# Exploring a nanobody interface with ribonuclease VapC

The target is ribonuclease VapC from Mycobacteriaceae, and the binder is a nanobody (VHH). All structures and binding outcomes here come from computation, not from measurement.

Target sequence: MIYLDTSAMVKLVVAEPESEELIDWLNERLTHDPIVTSIIGRVELHRAALRAGAEAMAAAREVLDGVDTLVLTEPIAALAGTMVPAELRTLDALHLATAEIHREGLTAICAYDRRLVDAARARKLPVVAPGASV

Starting nanobody: QVQLVETGGGLVQPGGSLRLSCAASGFNFSARYMGWARQVPGKGLEWVSYILLSIFKFYQDSVKGRFTISRDNAKSTVYLQMNSLKPEDTAVYYCATSRPPPGGGGGFDSWGQGTQVTVSS

Residues are numbered sequentially along each chain, without an antibody numbering scheme.

The starting design sits on a mostly helical surface. In CDR1, binder N28 hydrogen-bonds to target E20 and D24, binder S30 has a backbone hydrogen bond with target N27, and binder A31 rests against target E20. Binder Y33 hydrogen-bonds to the backbone of target L12.

In CDR2, binder L52, L53, I55 and F56 cover a largely nonpolar patch that includes target L12, I23, L26, L30, I35, V63 and V67. Target E62 lies against binder F58 and forms a salt bridge with framework K64. In CDR3, binder R99 pairs with target E20, and binder P101 meets target V13.

Each round modifies the working design, meaning the best so far, and is compared with it.

## Round 1: P100G/G103E

P100G/G103E, in CDR3, ranks worse. Binder position 100 only grazes target A15 as either proline or glycine. Binder G103 brushes target E55, and the glutamate adds only faint contact with target A58 and A59. A looser loop or repulsion from target E55 could be responsible, but the paired changes cannot be separated.

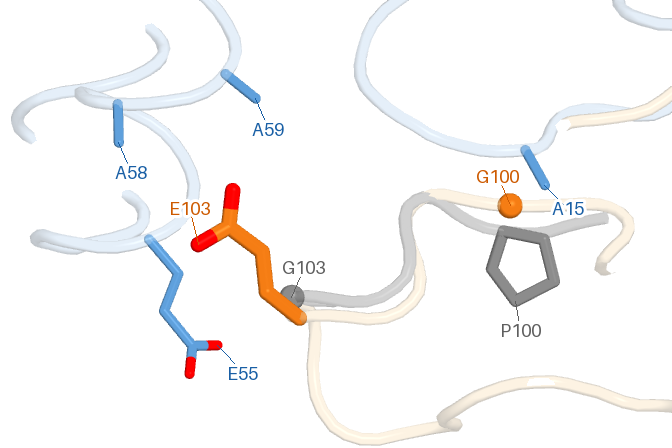
P100G/G103E near target A15, E55, A58 and A59, with old side chains in gray, new ones in orange and target residues in blue. These views use one predicted model apiece and draw its polar contacts as dashes; the text follows the consensus of the predictions, so the two can differ.

## Round 2: Y33N/R99N

Y33N/R99N is expected to reduce affinity sharply. Beforehand, binder Y33 bonds to the backbone of target L12 and binder R99 forms a salt bridge with target E20; afterward, the nanobody cannot be placed reliably. Asparagine is shorter than either residue and uncharged, so it plausibly supplies neither interaction.

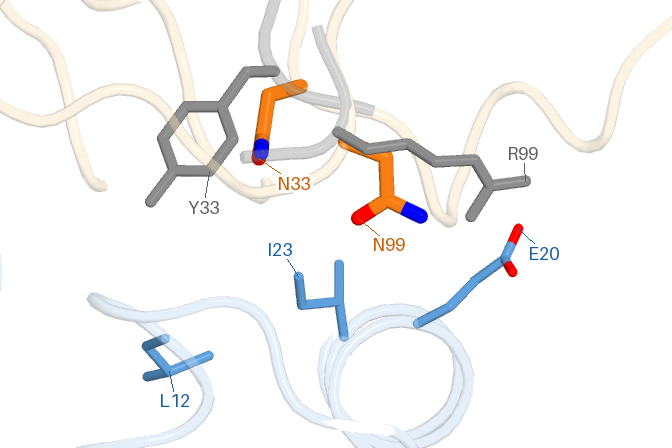
Y33N/R99N with target L12, E20 and I23.

## Round 3: Y33L

With Y33L alone, the design ranks worse. The hydrogen bond to the backbone of target L12 disappears, and the leucine finds no lasting contact. Elsewhere, binder I55 gains target L30 and binder P100 gains target E20, while binder A31 loses target E20. A nonpolar side chain apparently cannot substitute for the reach and hydroxyl of tyrosine.

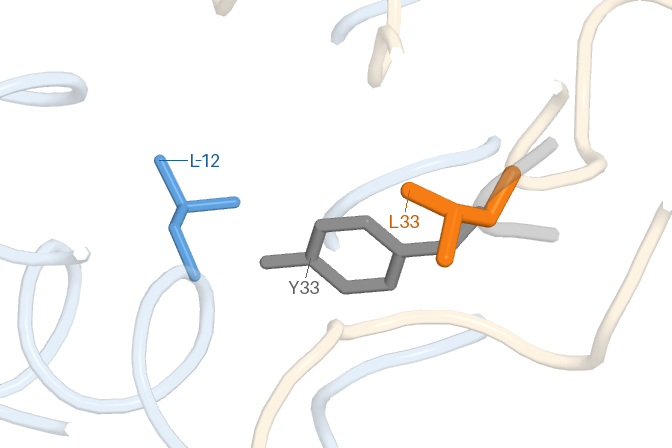
Y33L beside target L12.

## Round 4: L53D

The CDR2 change L53D ranks far worse. Binder L53 nestles among I23, L26, N27 and L30 on one face of a target helix, whereas the aspartate variant has no dependable binding pose. Burying a carboxylate on this mostly nonpolar face probably costs it its water with little in return.

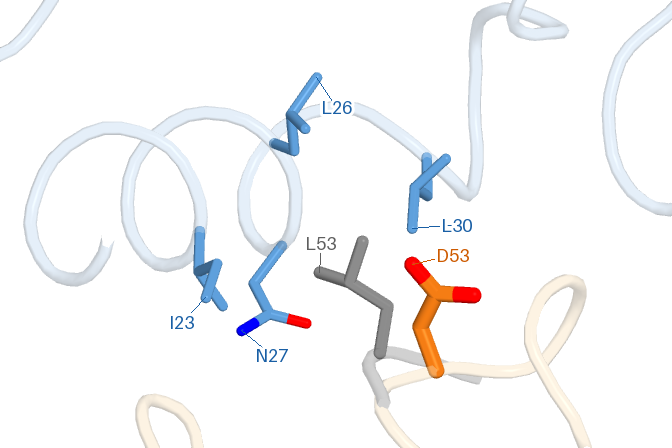
L53D laid onto the earlier design's pose, with target I23, L26, N27 and L30.

## Round 5: F56Y

F56Y is expected to reduce affinity. In CDR2, binder F56 lies against target L12, V63, G66 and V67, and with tyrosine the placement of the nanobody becomes uncertain. The only addition is a hydroxyl, which suggests that this hydrophobic site lacks either room or a hydrogen-bond partner for it.

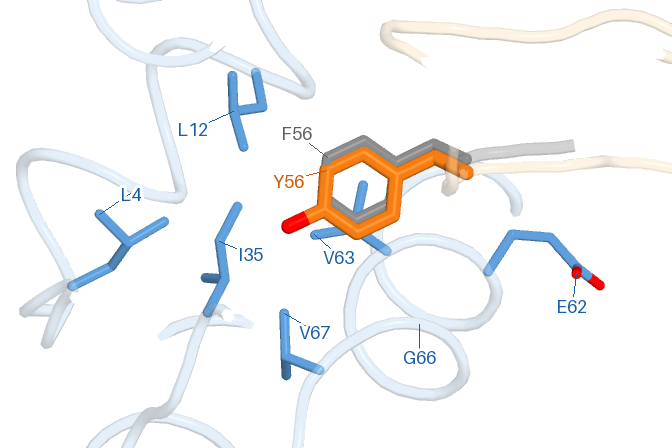
F56Y among target L4, L12, I35, E62, V63, G66 and V67.

## Round 6: L53Q

L53Q ranks much worse than the working design. The fit of binder L53 against target I23, L26, N27 and L30 gives way to an unresolved pose. Glutamine is neutral, so charge is unlikely to be the whole problem at this position; losing the nonpolar surface of leucine may be enough.

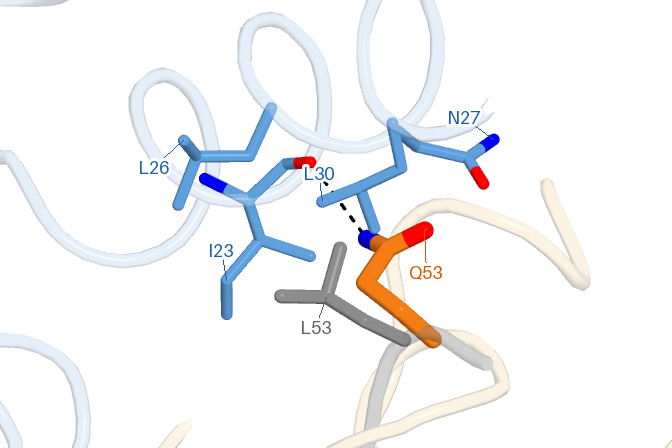
L53Q with target I23, L26, N27 and L30.

## Round 7: A31I/F58R

Together, A31I/F58R are expected to reduce affinity greatly. Binder A31 originally rests on target E20 and binder F58 on target E62, but the variant yields no trustworthy arrangement. Isoleucine may crowd CDR1 against the helix, or arginine may lose useful ring packing despite complementing the charge of target E62. Neither effect is isolated.

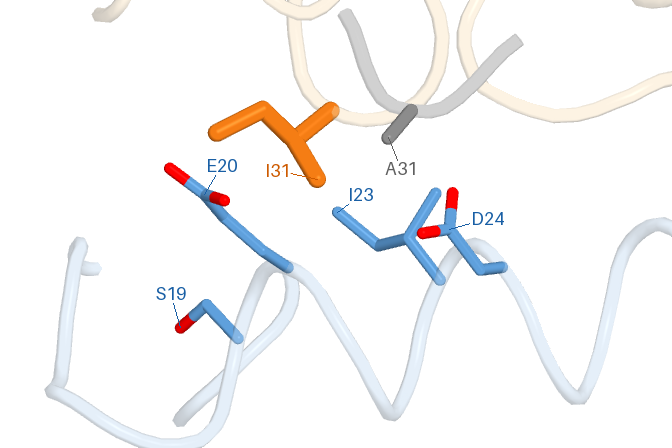
A31I with target S19, E20, I23 and D24.

## Round 8: L53I

L53I ranks far worse. Where binder L53 fits against target I23, L26, N27 and L30, its isomer leaves the complex poorly defined. Isoleucine is similarly hydrophobic but branches closer to the backbone, so the site appears to select for shape as well as nonpolar character.

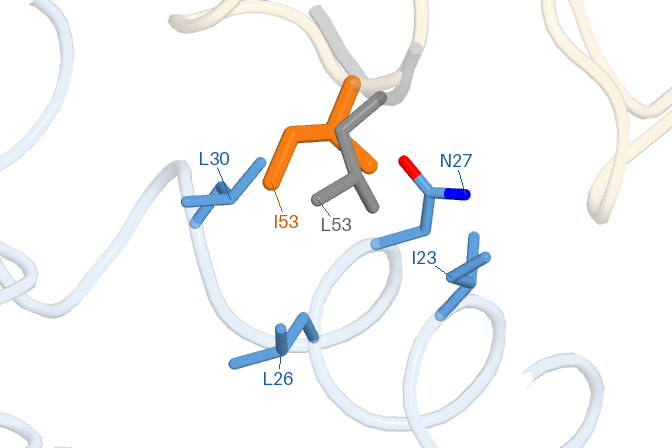
L53I beside target I23, L26, N27 and L30.

## Round 9: S54D/P101R

For S54D/P101R, a large reduction in affinity is expected. Binder S54 in CDR2 only skims target L30, and binder P101 in CDR3 leans on target V13; the variant has no reliable pose. Both changes put charge near nonpolar residues, and the second also frees the loop backbone, so either could be costly. The starting sequence remains the working design.

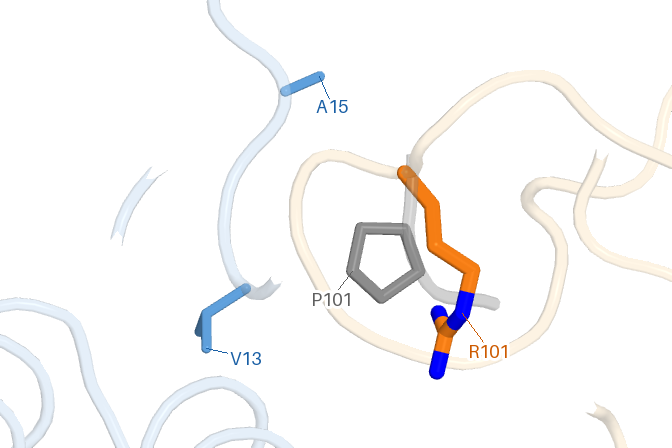
P101R near target V13 and A15.

## Round 10: K57I/F58Y

K57I/F58Y, in CDR2, ranks better and becomes the working design. Locally, little differs: binder position 57 still just brushes target E62, and binder Y58 lies against that glutamate as the phenylalanine did.

The shifts are elsewhere. Binder A31, I55 and P100 gain contact with target I23, L30 and L12, respectively. Binder K64 loses its salt bridge with target E62, and binder P101 leaves target V13. The nanobody may settle more fully onto the nonpolar surface, although neither change can be credited alone.

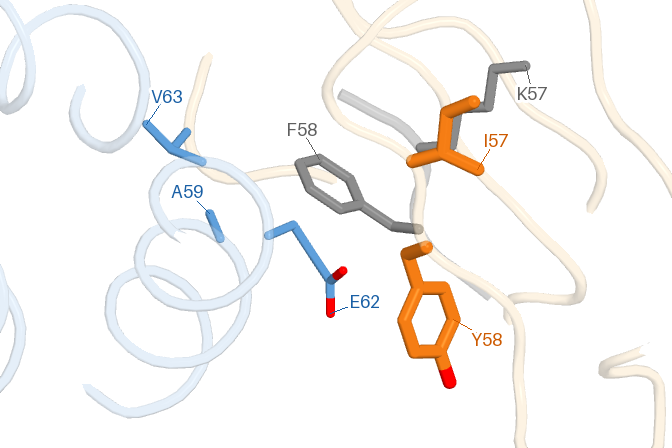
K57I/F58Y with target A59, E62 and V63.

## Round 11: P101Y

P101Y ranks far worse than the new working design. Binder P101 now sits against target E55, and tyrosine extends that contact to target A56 and A59. However, binder P100 loses target V13 and V14, and binder I55 loses target L30. Proline probably holds CDR3 in a shape that seats its neighbor, and more local contact does not make up for that.

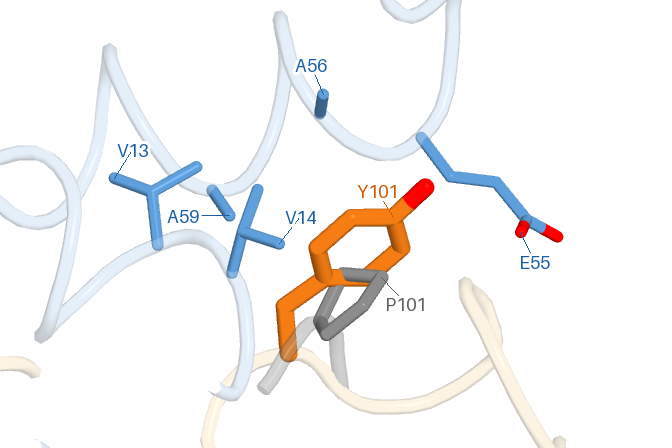
P101Y with target V13, V14, E55, A56 and A59.

## Round 12: P102Y

P102Y is expected to reduce affinity substantially. Binder P102 touches target A59. The tyrosine spreads over target E55, A56 and A59, hydrogen-bonds to that glutamate, and makes a backbone-to-backbone bond with target V13.

Meanwhile, binder P100 trades target L12 for target S19 and I23, and hydrogen bonds vanish between binder N28 and target E20 and between framework N73 and target N27. The larger residue seems to gain its contacts by disturbing the wider interface.

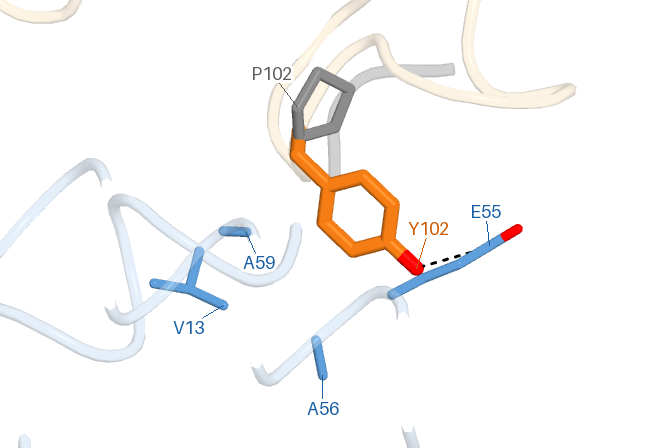
P102Y with target V13, E55, A56 and A59.

## Round 13: G105E

G105E, in CDR3, is expected to enhance affinity and joins K57I/F58Y in the working design. Binder G105 has marginal contact with target E55, and the glutamate has no persistent partner on the target. The contacts do not explain the gain. Replacing glycine might restrain the loop, but that is conjecture.

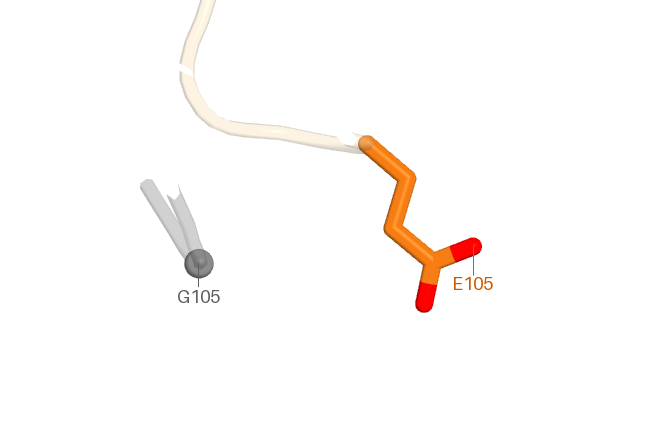
G105E with the old binder laid onto the new pose and no target residue close enough to be drawn.

## Round 14: L53K/P100D

L53K/P100D ranks far worse. In the working design, binder L53 sits among target I23, L26, N27 and L30, while binder P100 runs along target L12 through A15 and shares a backbone hydrogen bond with that alanine. The variant cannot be positioned with confidence. Both changes bring charge to mostly nonpolar sites, and the sensitivity of binder position 53 could alone account for the result.

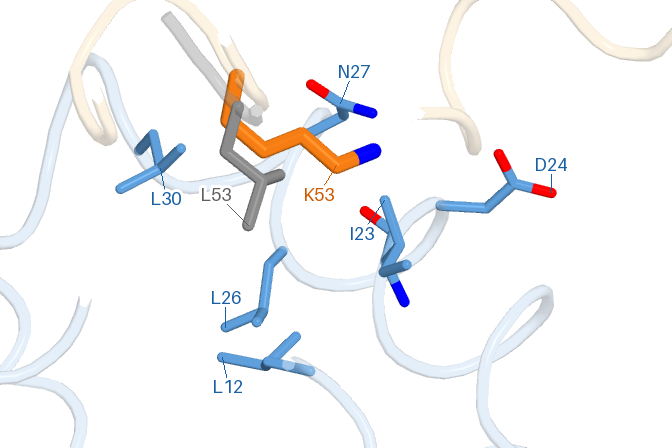
L53K laid onto the earlier design's pose, with target L12, I23, D24, L26, N27 and L30.

## Round 15: N28D/L53E

With N28D/L53E, expected affinity falls steeply. Binder N28 hydrogen-bonds to target E20 and D24, and binder L53 covers the helix around target L26; after the changes, no dependable pose emerges. Aspartate replaces a hydrogen-bond donor with a negative charge beside acidic residues, and glutamate puts a charge on the hydrophobic face. Either mismatch could contribute.

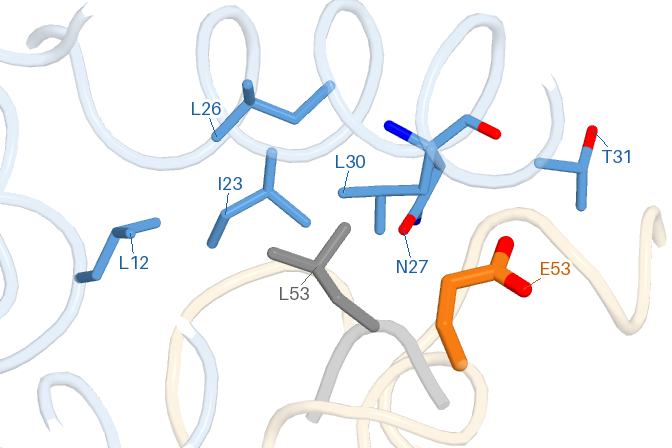
L53E with target L12, I23, L26, N27, L30 and T31.

## Round 16: S30Y

The CDR1 change S30Y ranks much worse. Binder S30 hydrogen-bonds to target D24 and has a backbone bond with target N27, while the tyrosine variant's placement is uncertain. Tyrosine retains a hydroxyl but carries it on a bulky ring, probably too far out for this close approach.

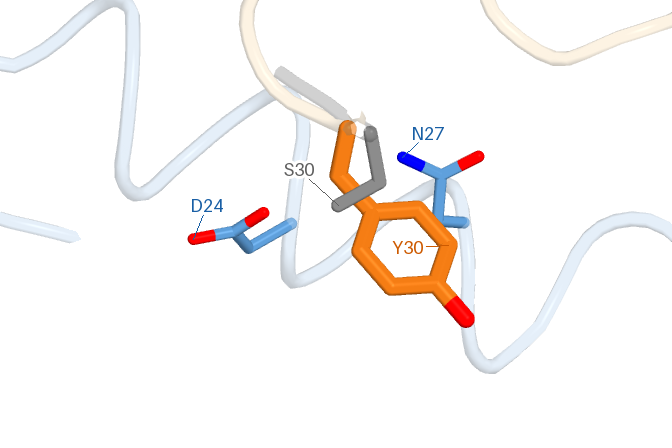
S30Y laid onto the earlier design's pose, with target D24 and N27.

## Round 17: Y33F/F56Y

Y33F/F56Y is expected to reduce affinity by a wide margin. It removes the hydroxyl that links binder Y33 to the backbone of target L12, and adds one where binder F56 meets target L12, V63, G66 and V67. No reliable pose remains. The drop is larger than for F56Y alone, hinting that the binder Y33 hydroxyl matters, though the two rounds start from different designs.

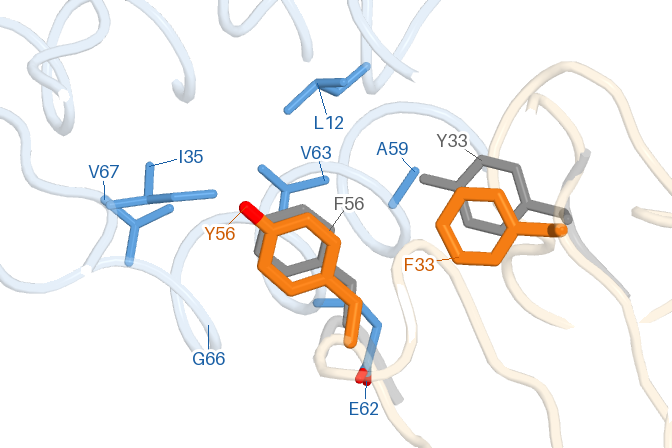
Y33F/F56Y with target L12, I35, A59, E62, V63, G66 and V67.

## The final design

The best design carries K57I/F58Y/G105E, from rounds 10 and 13. It ranks far better than the start, and its interface is predicted with moderate confidence.

Final nanobody: QVQLVETGGGLVQPGGSLRLSCAASGFNFSARYMGWARQVPGKGLEWVSYILLSIFIYYQDSVKGRFTISRDNAKSTVYLQMNSLKPEDTAVYYCATSRPPPGGEGGFDSWGQGTQVTVSS

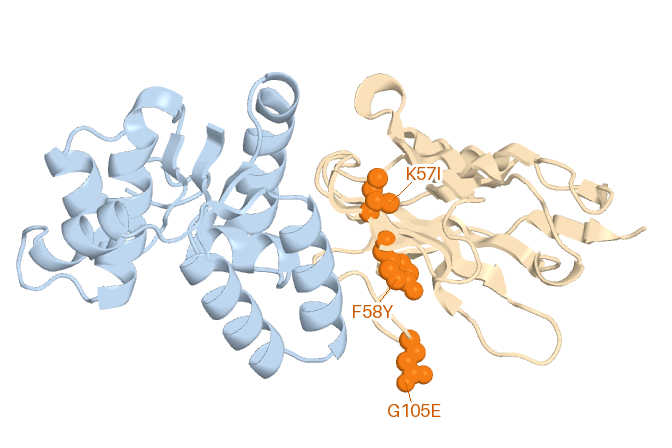
The whole final complex, with the target in pale blue, the binder in pale orange and the K57I/F58Y/G105E side chains as orange spheres.

## What this target wants from a binder

The predictions favor a closely fitted hydrophobic center in CDR2. Binder L53 suits the helix face formed by target I23, L26, N27 and L30, where acidic, neutral polar and even isomeric replacements rank far worse. Binder position 56 prefers phenylalanine to tyrosine against target L12, V63, G66 and V67. Binder L52 and I55 complete this patch but are untested.

Around that center, the models favor hydrogen-bonding groups of suitable length: binder Y33 reaching the backbone of target L12, and a small binder S30 beside target D24 and N27. Binder N28 and A31 also fit near target E20, though neither is changed alone. The starting salt bridges from binder K64 and R99 are not among the final contacts, so charge pairing seems less central than packing.

In CDR3, the predictions favor keeping binder P100, P101 and P102, which span from target L12–A15 to target E55, A56 and A59; single changes support this at the latter two positions. Binder I57 and Y58 are favored as a pair, and binder E105 is favored without any steady target contact.

The changes to avoid, by these predictions, are polar or charged groups on the hydrophobic patch, bulk where CDR1 approaches the helix, and large CDR3 residues that add contacts of their own while unseating those elsewhere.